# Substitutions in a nanobody against an MmcQ/YjbR family protein

The starting design was a 120-residue nanobody (VHH) modelled against an MmcQ/YjbR family DNA-binding protein from Microbacteriaceae.

Target sequence: MSVDQDNDVLVTSDGLRARGRLFAFMDGNDLVVALPEARARDLIQRAVGYEFEATGHPGRAWVRIRDRQLWSELAREAHEYVGEPPVGGDS

Starting nanobody: QVQLQESGGGLVQAGGSLRLSCAASGSISSFNLMGWYRQAPGKEREFVAGIILSIFTEYADSVKGRFTISRDNDTVYLQMNSLKPEDTAVYYCAAGPNSLNFEASDMDYWGQGTQVTVSS

Folding the sequences together gives this model.
């Protein structure tokens, strides 16, 4: 139970993946993370994050984070976001 | 210029513990990857443990449950418990400031190594 996070994070040349889903990578000196749309919008509105055009990763709200002090926490949020089991049609 | 300095190696009996430390000559707050590798005589260098963005940890299968990597500001530690003779090696600290990948070729900085010897 306590090691599920470590077991599902895969380090690849493209960045960090959970369950095959890319959630964090470096673009230049900035961290780019996949976050829920409302969270990404909030960070951008507050000028904490910046829009990132992810041509190769459509359908996700990618946010560029320049403040290194935020990288660990936002990467954790991104991991939890993409690593969540699907809330499927099971009753 | 950044230099990594290991400390804490030595001789210990099987079943014992050691804690390795790695300090940078400059601040390591901006390092994305910090990790430990080891090499025994006549063997290939192998990954031991690493920490990514100060939050995600990875371990080689041979050390899971016995070794713990941690970070406290500018120092990275490797706590080694339940040591076995097979853990005898030179342990190297390595850092990749702009990488998220523990390939040895992606590690930009290396320490000089510290010897760990586990007697039976």
């Amino acid at each position: 139970m306590s090691v599920d996070q470590d077991n599902d994070v895969l380090v690849t040349s493209d960045g960090l993946r959970a369950r095959g889903r890319l959630f964090a990578f470096m673009d230049g000196n900035d961290l780019v993370v996949a976050l829920p749309e409302a969270r990404a919008r909030d960070l951008i509105q507050r000028a904490v994050g910046y829009e990132f055009e992810a041509t190769g990763h459509p359908g996700r709200a990618w946010v560029r984070i320049r403040d290194r002090q935020l990288w660990s926490e936002l990467a954790r949020e991104a991991h939890e976001y993409v690593g969540e089991p699907p809330v499927g049609g099971d009753s | 210029q950044v230099q990594l300095q290991e400390s804490g190696g030595g001789l210990v009996q099987a079943g014992g513990s050691l804690r390795l430390s790695c300090a940078a000559s400059g601040s390591i707050s901006s390092f994305n990857l910090m990790g430990w590798y080891r090499q025994a005589p006549g063997k290939e260098r192998e990954f031991v443990a690493g920490i990514i963005l100060s939050i995600f940890t990875e371990y080689a299968d041979s050390v899971k449950g016995r070794f713990t990597i941690s970070r406290d500001n500018d120092t990275v530690y490797l706590q080694m418990n339940s040591l076995k003779p097979e853990d005898t090696a030179v342990y190297y600290c390595a850092a990749g400031p702009n990488s998220l990948n523990f390939e040895a070729s992606d590690m930009d900085y290396w320490g000089q190594g510290t010897q760990v010897t586990v007697s039976s």

Numbering is sequential along each chain and follows no antibody scheme. CDR2 supplied most of the interface: F56 lay among target Q5, V9, L16, F23, A75 and H79, L53 and I55 met a target helix, and I52 and E58 rested on target strands. In CDR3, L100 lay against target L16, F25 and M26, while S30 in CDR1 reached target R68.

Nothing was measured in the lab; all structures and outcomes were computed predictions.

## L to H at position 53

In the starting design, this CDR2 leucine made a backbone hydrogen bond to target S72. With histidine, the modelled interface deteriorated sharply, and the mutant could not be placed reliably. A polar ring may suit the nearby hydrophobic target residues less well than leucine.

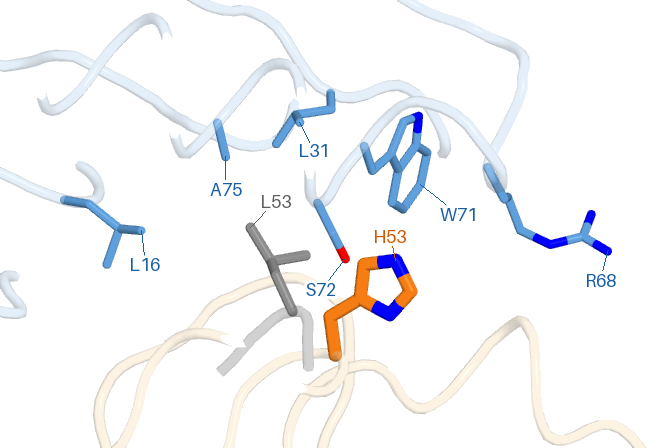
L to H at position 53 is overlaid on the earlier pose, with the old side chain gray, the new one orange and target residues, including L31, W71 and S72, blue. Here and below, any dashes link polar atoms that lie close in one sampled model; the text counts only contacts that most of the models share.

## I to L at position 55, L to P at 100 and N to L at 101

I55 had rested on target S72 and R76, L100 had covered target L16, F25 and M26, and N101 had grazed target V11, T12 and S13. A large deterioration followed, leaving no dependable pose. Proline might have distorted CDR3, but none of these substitutions was tested alone.

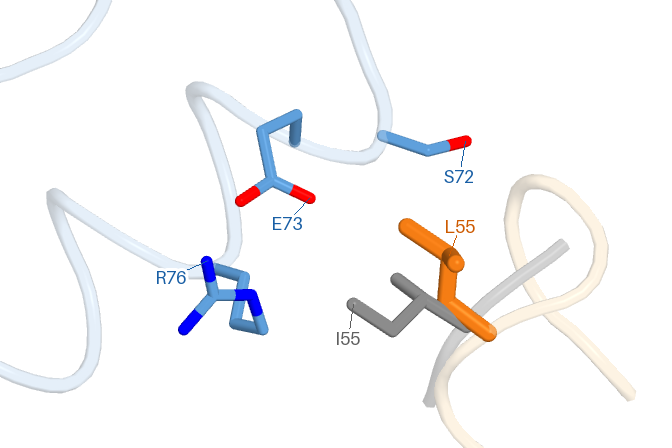
I to L at position 55 is overlaid on the earlier pose beside target S72, E73 and R76.

## N to Y at position 32, L to E at 53 and I to E at 55

N32 in CDR1 had brushed target M26 and W71, while L53 and I55 both met the target helix at S72. The modelled interface deteriorated greatly, and the binding position became uncertain. Burying two carboxylates in place of hydrophobic side chains is a plausible cost, though tyrosine may have contributed.

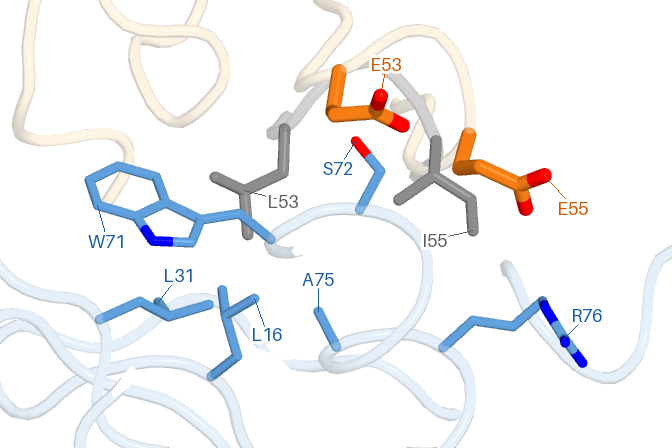
L to E at position 53 and I to E at 55 are overlaid on the earlier pose near target W71, S72 and R76.

## L to Q at position 100

This CDR3 leucine had sat on target L16, F25 and M26. Glutamine alone made the modelled interface deteriorate severely, and no trustworthy arrangement emerged. Its amide probably found too few hydrogen-bond partners on that greasy patch to repay the loss of water.

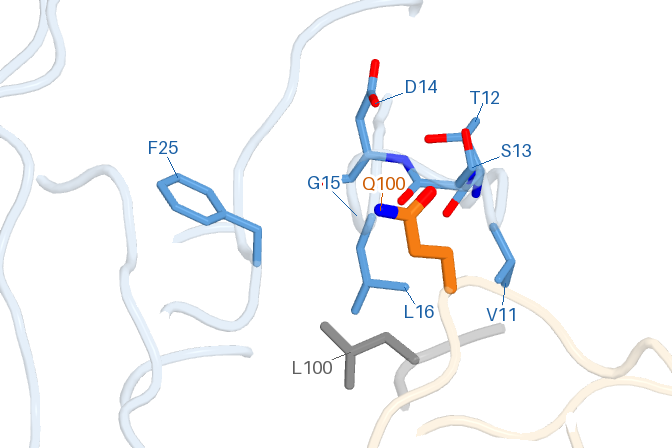
L to Q at position 100 is overlaid on the earlier pose near target V11, L16 and F25.

## N to Y at position 32

The asparagine had only skimmed target M26 and W71. With this single substitution, the modelled interface deteriorated. Tyrosine lay against target R68 and W71 and hydrogen-bonded to the arginine, added contacts that do not explain the decline.

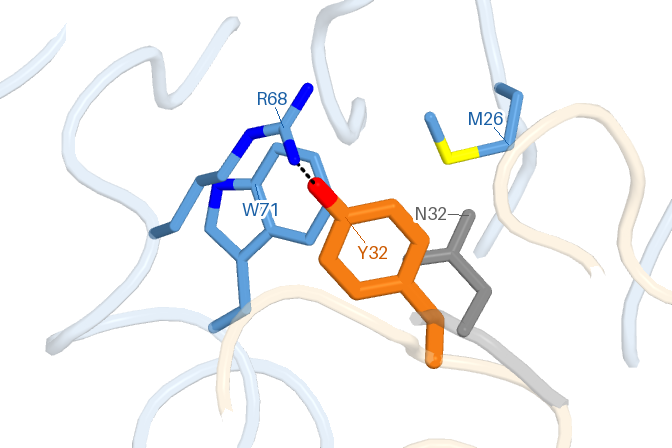
N to Y at position 32 is shown with target M26, R68 and W71.

## N to R at position 32, F to S at 56 and L to P at 100

N32 had made only light contact, whereas F56 and L100 covered the hydrophobic surface around target L16. The modelled interface deteriorated heavily, with no credible pose. Removing two large nonpolar side chains is a likely cause, although the three effects cannot be separated.

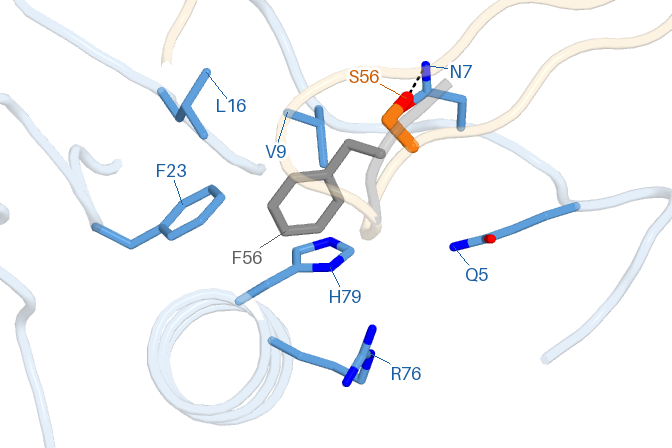
F to S at position 56 is shown among target V9, L16, F23 and H79.

## L to Y at position 53

The leucine had been linked to target S72 by a backbone hydrogen bond. Tyrosine brought a steep deterioration, and the starting design remained the current lead. No reliable contacts could be read, but together with histidine this suggests that the site accommodates polar rings poorly.

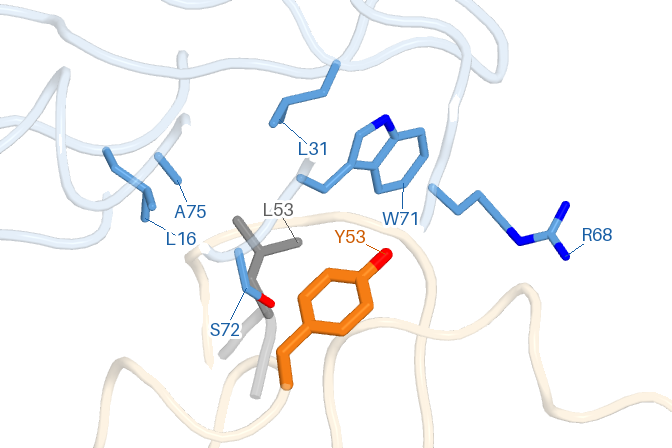
L to Y at position 53 is overlaid on the earlier pose near target L31, W71 and S72.

## P to R at position 97

This CDR3 proline had no lasting contact with the target. The modelled interface improved, and the mutant became the current lead. R97 made a backbone hydrogen bond to target R68, despite their like charges. Binder N98 gained hydrogen bonds to target N29 and R68, and binder L100 reached target A24. Removing proline's constraint probably let the loop settle.

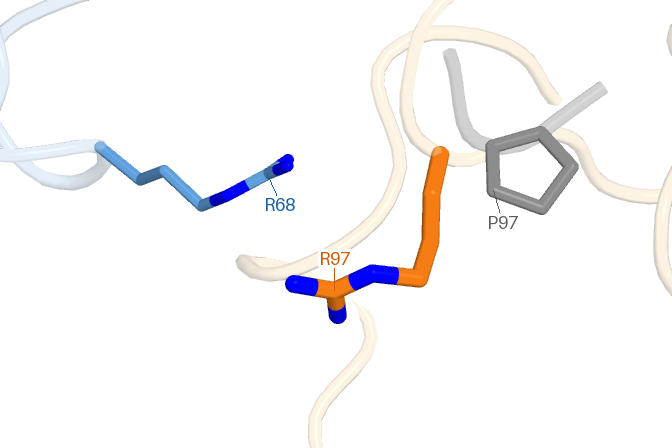
P to R at position 97 is shown beside target R68.

## S to D at position 30

In the current lead, S30 made a backbone hydrogen bond to target R68. The modelled interface was essentially unchanged, so serine stayed. Aspartate preserved the bond, while binder L100 lost contact with target A24. An opposite charge near the arginine apparently offered no net gain.

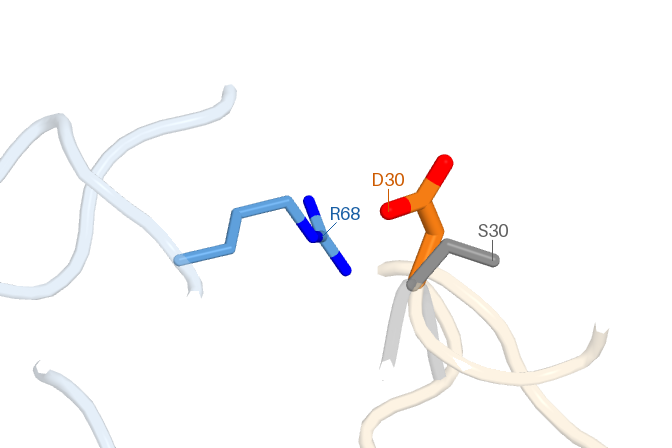
S to D at position 30 is shown beside target R68.

## R to Y at position 97

R97 had combined a backbone hydrogen bond to target R68 with a close approach of positive charges. With tyrosine the modelled interface held steady, and arginine was retained. The bond survived, suggesting that the earlier gain came from losing proline more than from acquiring a particular side chain.

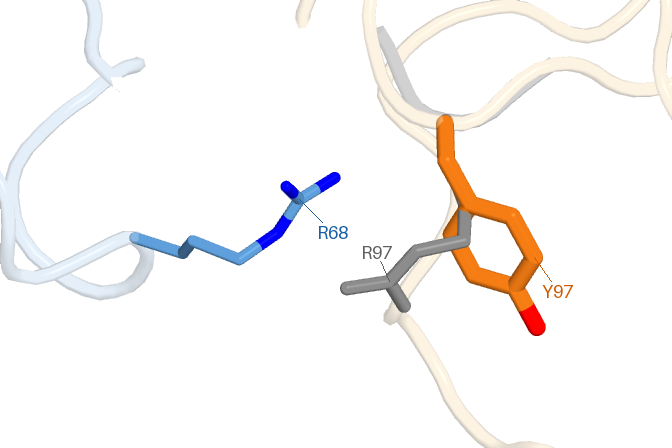
R to Y at position 97 is shown with target R68.

## S to K at position 29, F to Q at 31 and I to V at 52

S29 had no consistent contact, F31 had grazed target R68, and I52 had leaned on target L16. The modelled interface deteriorated. Neither new CDR1 residue engaged the target, and valine only brushed target V11 and L16, although binder F102 gained contact with target V11. Looser packing at position 52 may have mattered, but it was not isolated.

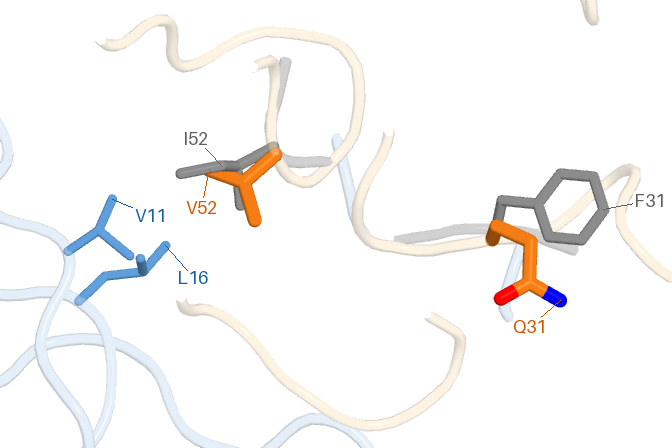
I to V at position 52 and F to Q at 31 are shown with target V11 and L16.

## L to V at position 100

L100 had spanned target L16, A24, F25 and M26. Shortening it caused the modelled interface to deteriorate. Valine touched target G15, L16 and M26 but no longer A24 or F25. Taken with glutamine, this implies that the site needs reach as well as hydrophobicity.

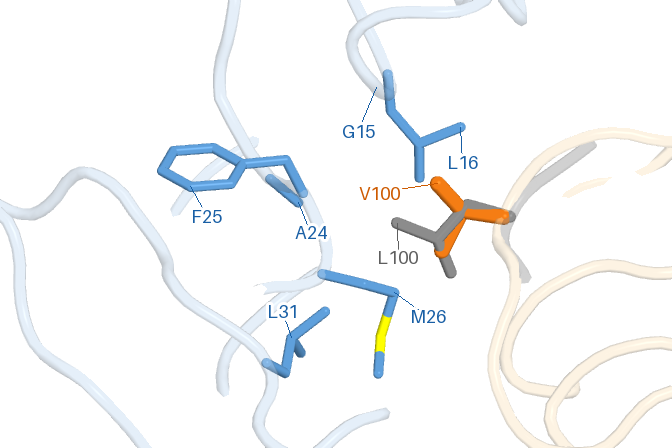
L to V at position 100 is shown against target G15, L16, A24, F25 and M26.

## F to L at position 56

The ring had nestled among target V9, L16, F23, A75 and H79. In this mutant the modelled interface deteriorated. Leucine kept only target V9. Binder I55 shifted from target S72 to F23 and A75, and binder S30 pressed on target R68, but these adjustments apparently could not replace a broad aromatic ring.

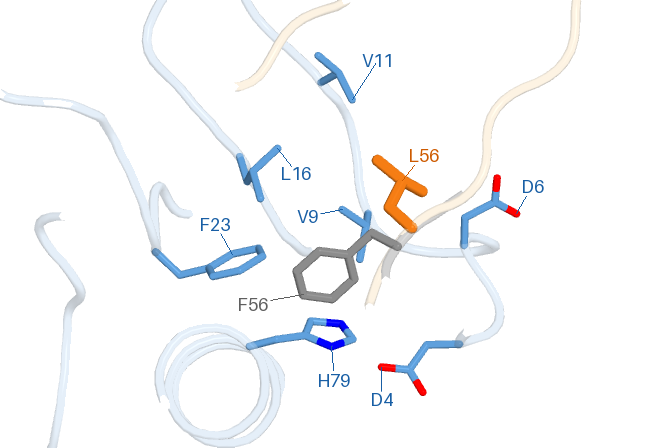
F to L at position 56 is shown among target V9, L16, F23 and H79.

## N to Y at position 101

N101 had lightly touched target V11, T12 and S13. Tyrosine left the modelled interface about level and was not kept. It lay more fully against all three, so covering this partly polar stretch seems to have been worth little, or was offset by binder L100 losing target A24.

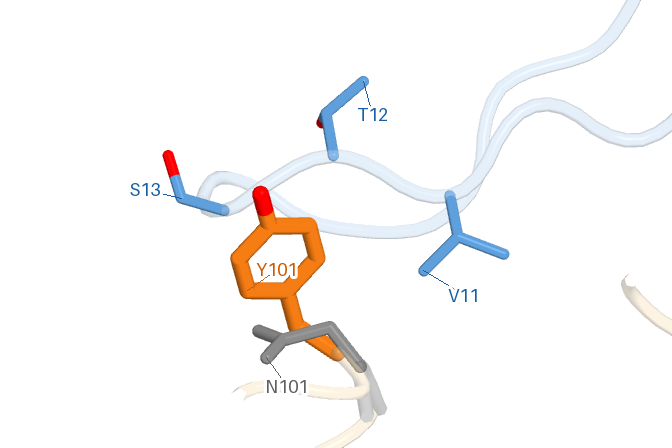
N to Y at position 101 is shown along target V11, T12 and S13.

## E to F at position 58

This CDR2 glutamate had rested on target V11. The modelled interface improved, and F58 joined R97 in the current lead. The ring contacted target D4, V9 and V11, and binder N101 also closed onto target V11. Phenylalanine probably covered the valines better while removing a negative charge near the target's acidic N-terminal segment.

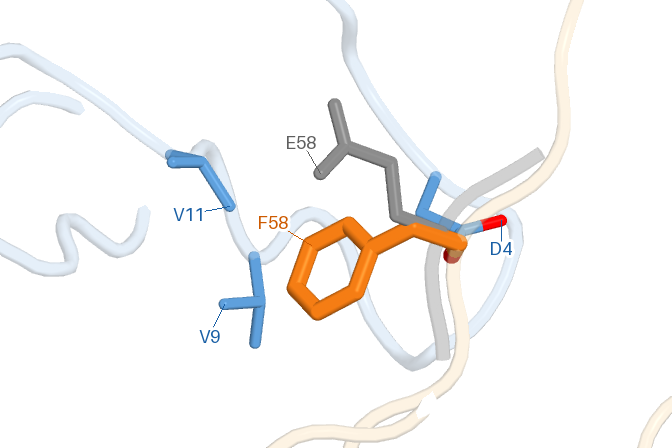
E to F at position 58 is shown with target D4, V9 and V11.

## N to S at position 32, M to L at 34 and A to V at 104

In the current lead, N32 lay against target W71, while M34 and A104 had no stable target contact. Together the substitutions improved the modelled interface, and all three were carried forward.

Serine only grazed target W71, and the other two stayed out of the interface. Binder L53 lost its backbone hydrogen bond to target S72 but reached target L31, and binder I55 gained target A75. A smaller residue at 32 may have let CDR2 reseat, though the other substitutions could have acted indirectly.

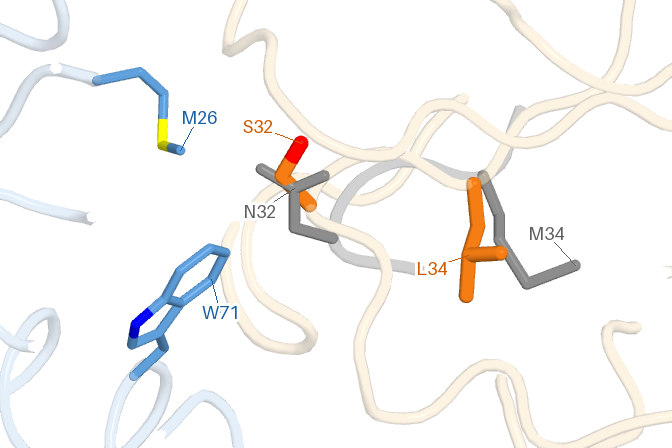
N to S at position 32 and M to L at 34 are shown with target M26 and W71.

## S to D at position 29

S29 had been in glancing contact with target R68. No appreciable change in the modelled interface followed, and serine was kept. Aspartate touched the arginine just as lightly, probably too loosely for a useful salt bridge.

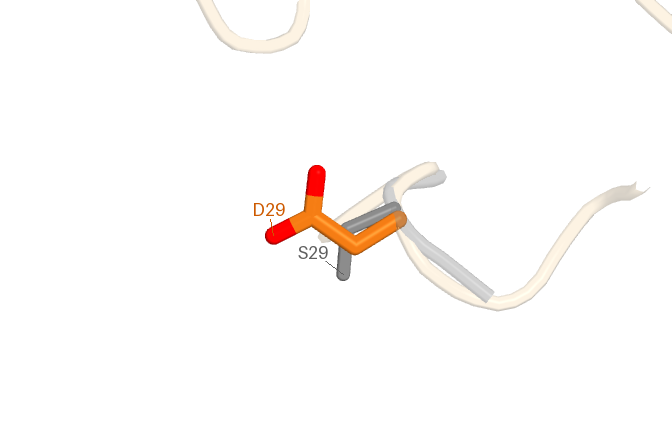
S to D at position 29 is shown with no target residue near enough to draw.

## S to L at position 32

The serine had just brushed target W71. With leucine, the modelled interface deteriorated sharply. The new side chain lay on target M26 and W71, binder L53 regained its bond to target S72, and binder N101 lost its packing against target V11. As with tyrosine, added bulk here may have disturbed the seating of the other loops.

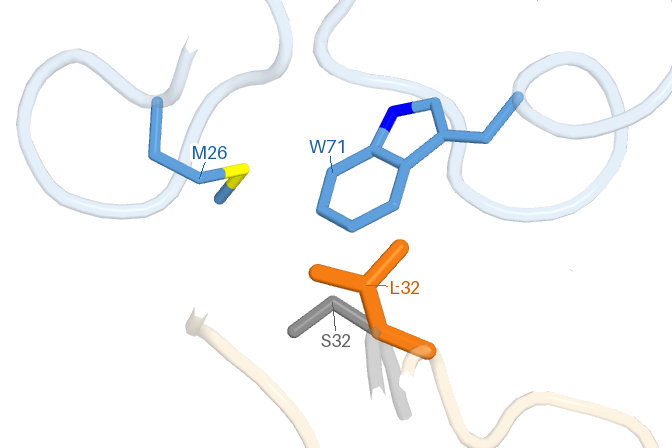
S to L at position 32 is shown beside target M26 and W71.

## The final design and what the predictions favor

The best design overall combined N to S at position 32, M to L at 34, E to F at 58, P to R at 97 and A to V at 104. Its modelled interface was greatly improved over the start and was predicted with confidence.

Final nanobody: QVQLQESGGGLVQAGGSLRLSCAASGSISSFSLLGWYRQAPGKEREFVAGIILSIFTFYADSVKGRFTISRDNDTVYLQMNSLKPEDTAVYYCAAGRNSLNFEVSDMDYWGQGTQVTVSS

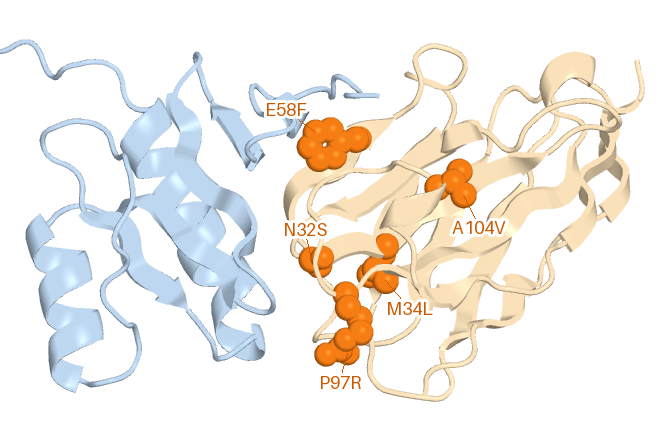
The whole final complex is shown with the target pale blue, the binder pale orange and side chains that differ from the start as orange spheres.

The predictions favor a hydrophobic centre built from CDR2 and CDR3: phenylalanine at 56 against target V9, L16, F23, A75 and H79, another at 58 over target V9 and V11, leucine at 53 against target L31 and W71, and leucine at 100 on target L16, F25 and M26. Isoleucines at 52 and 55 complete this surface, though they were changed only in combinations.

At the polar rim, they favor backbone hydrogen bonds from binder positions 30 and 97 to target R68, with binder N98 bonding to target N29 and R68. Arginine and tyrosine served about equally in place of proline at 97, and position 32 appears best kept small.

They argue against polar rings at 53, a smaller side chain at 56, a polar or shorter one at 100, and bulk at 32. Acidic residues at 29 or 30 and an aromatic ring at 101 brought no predicted benefit.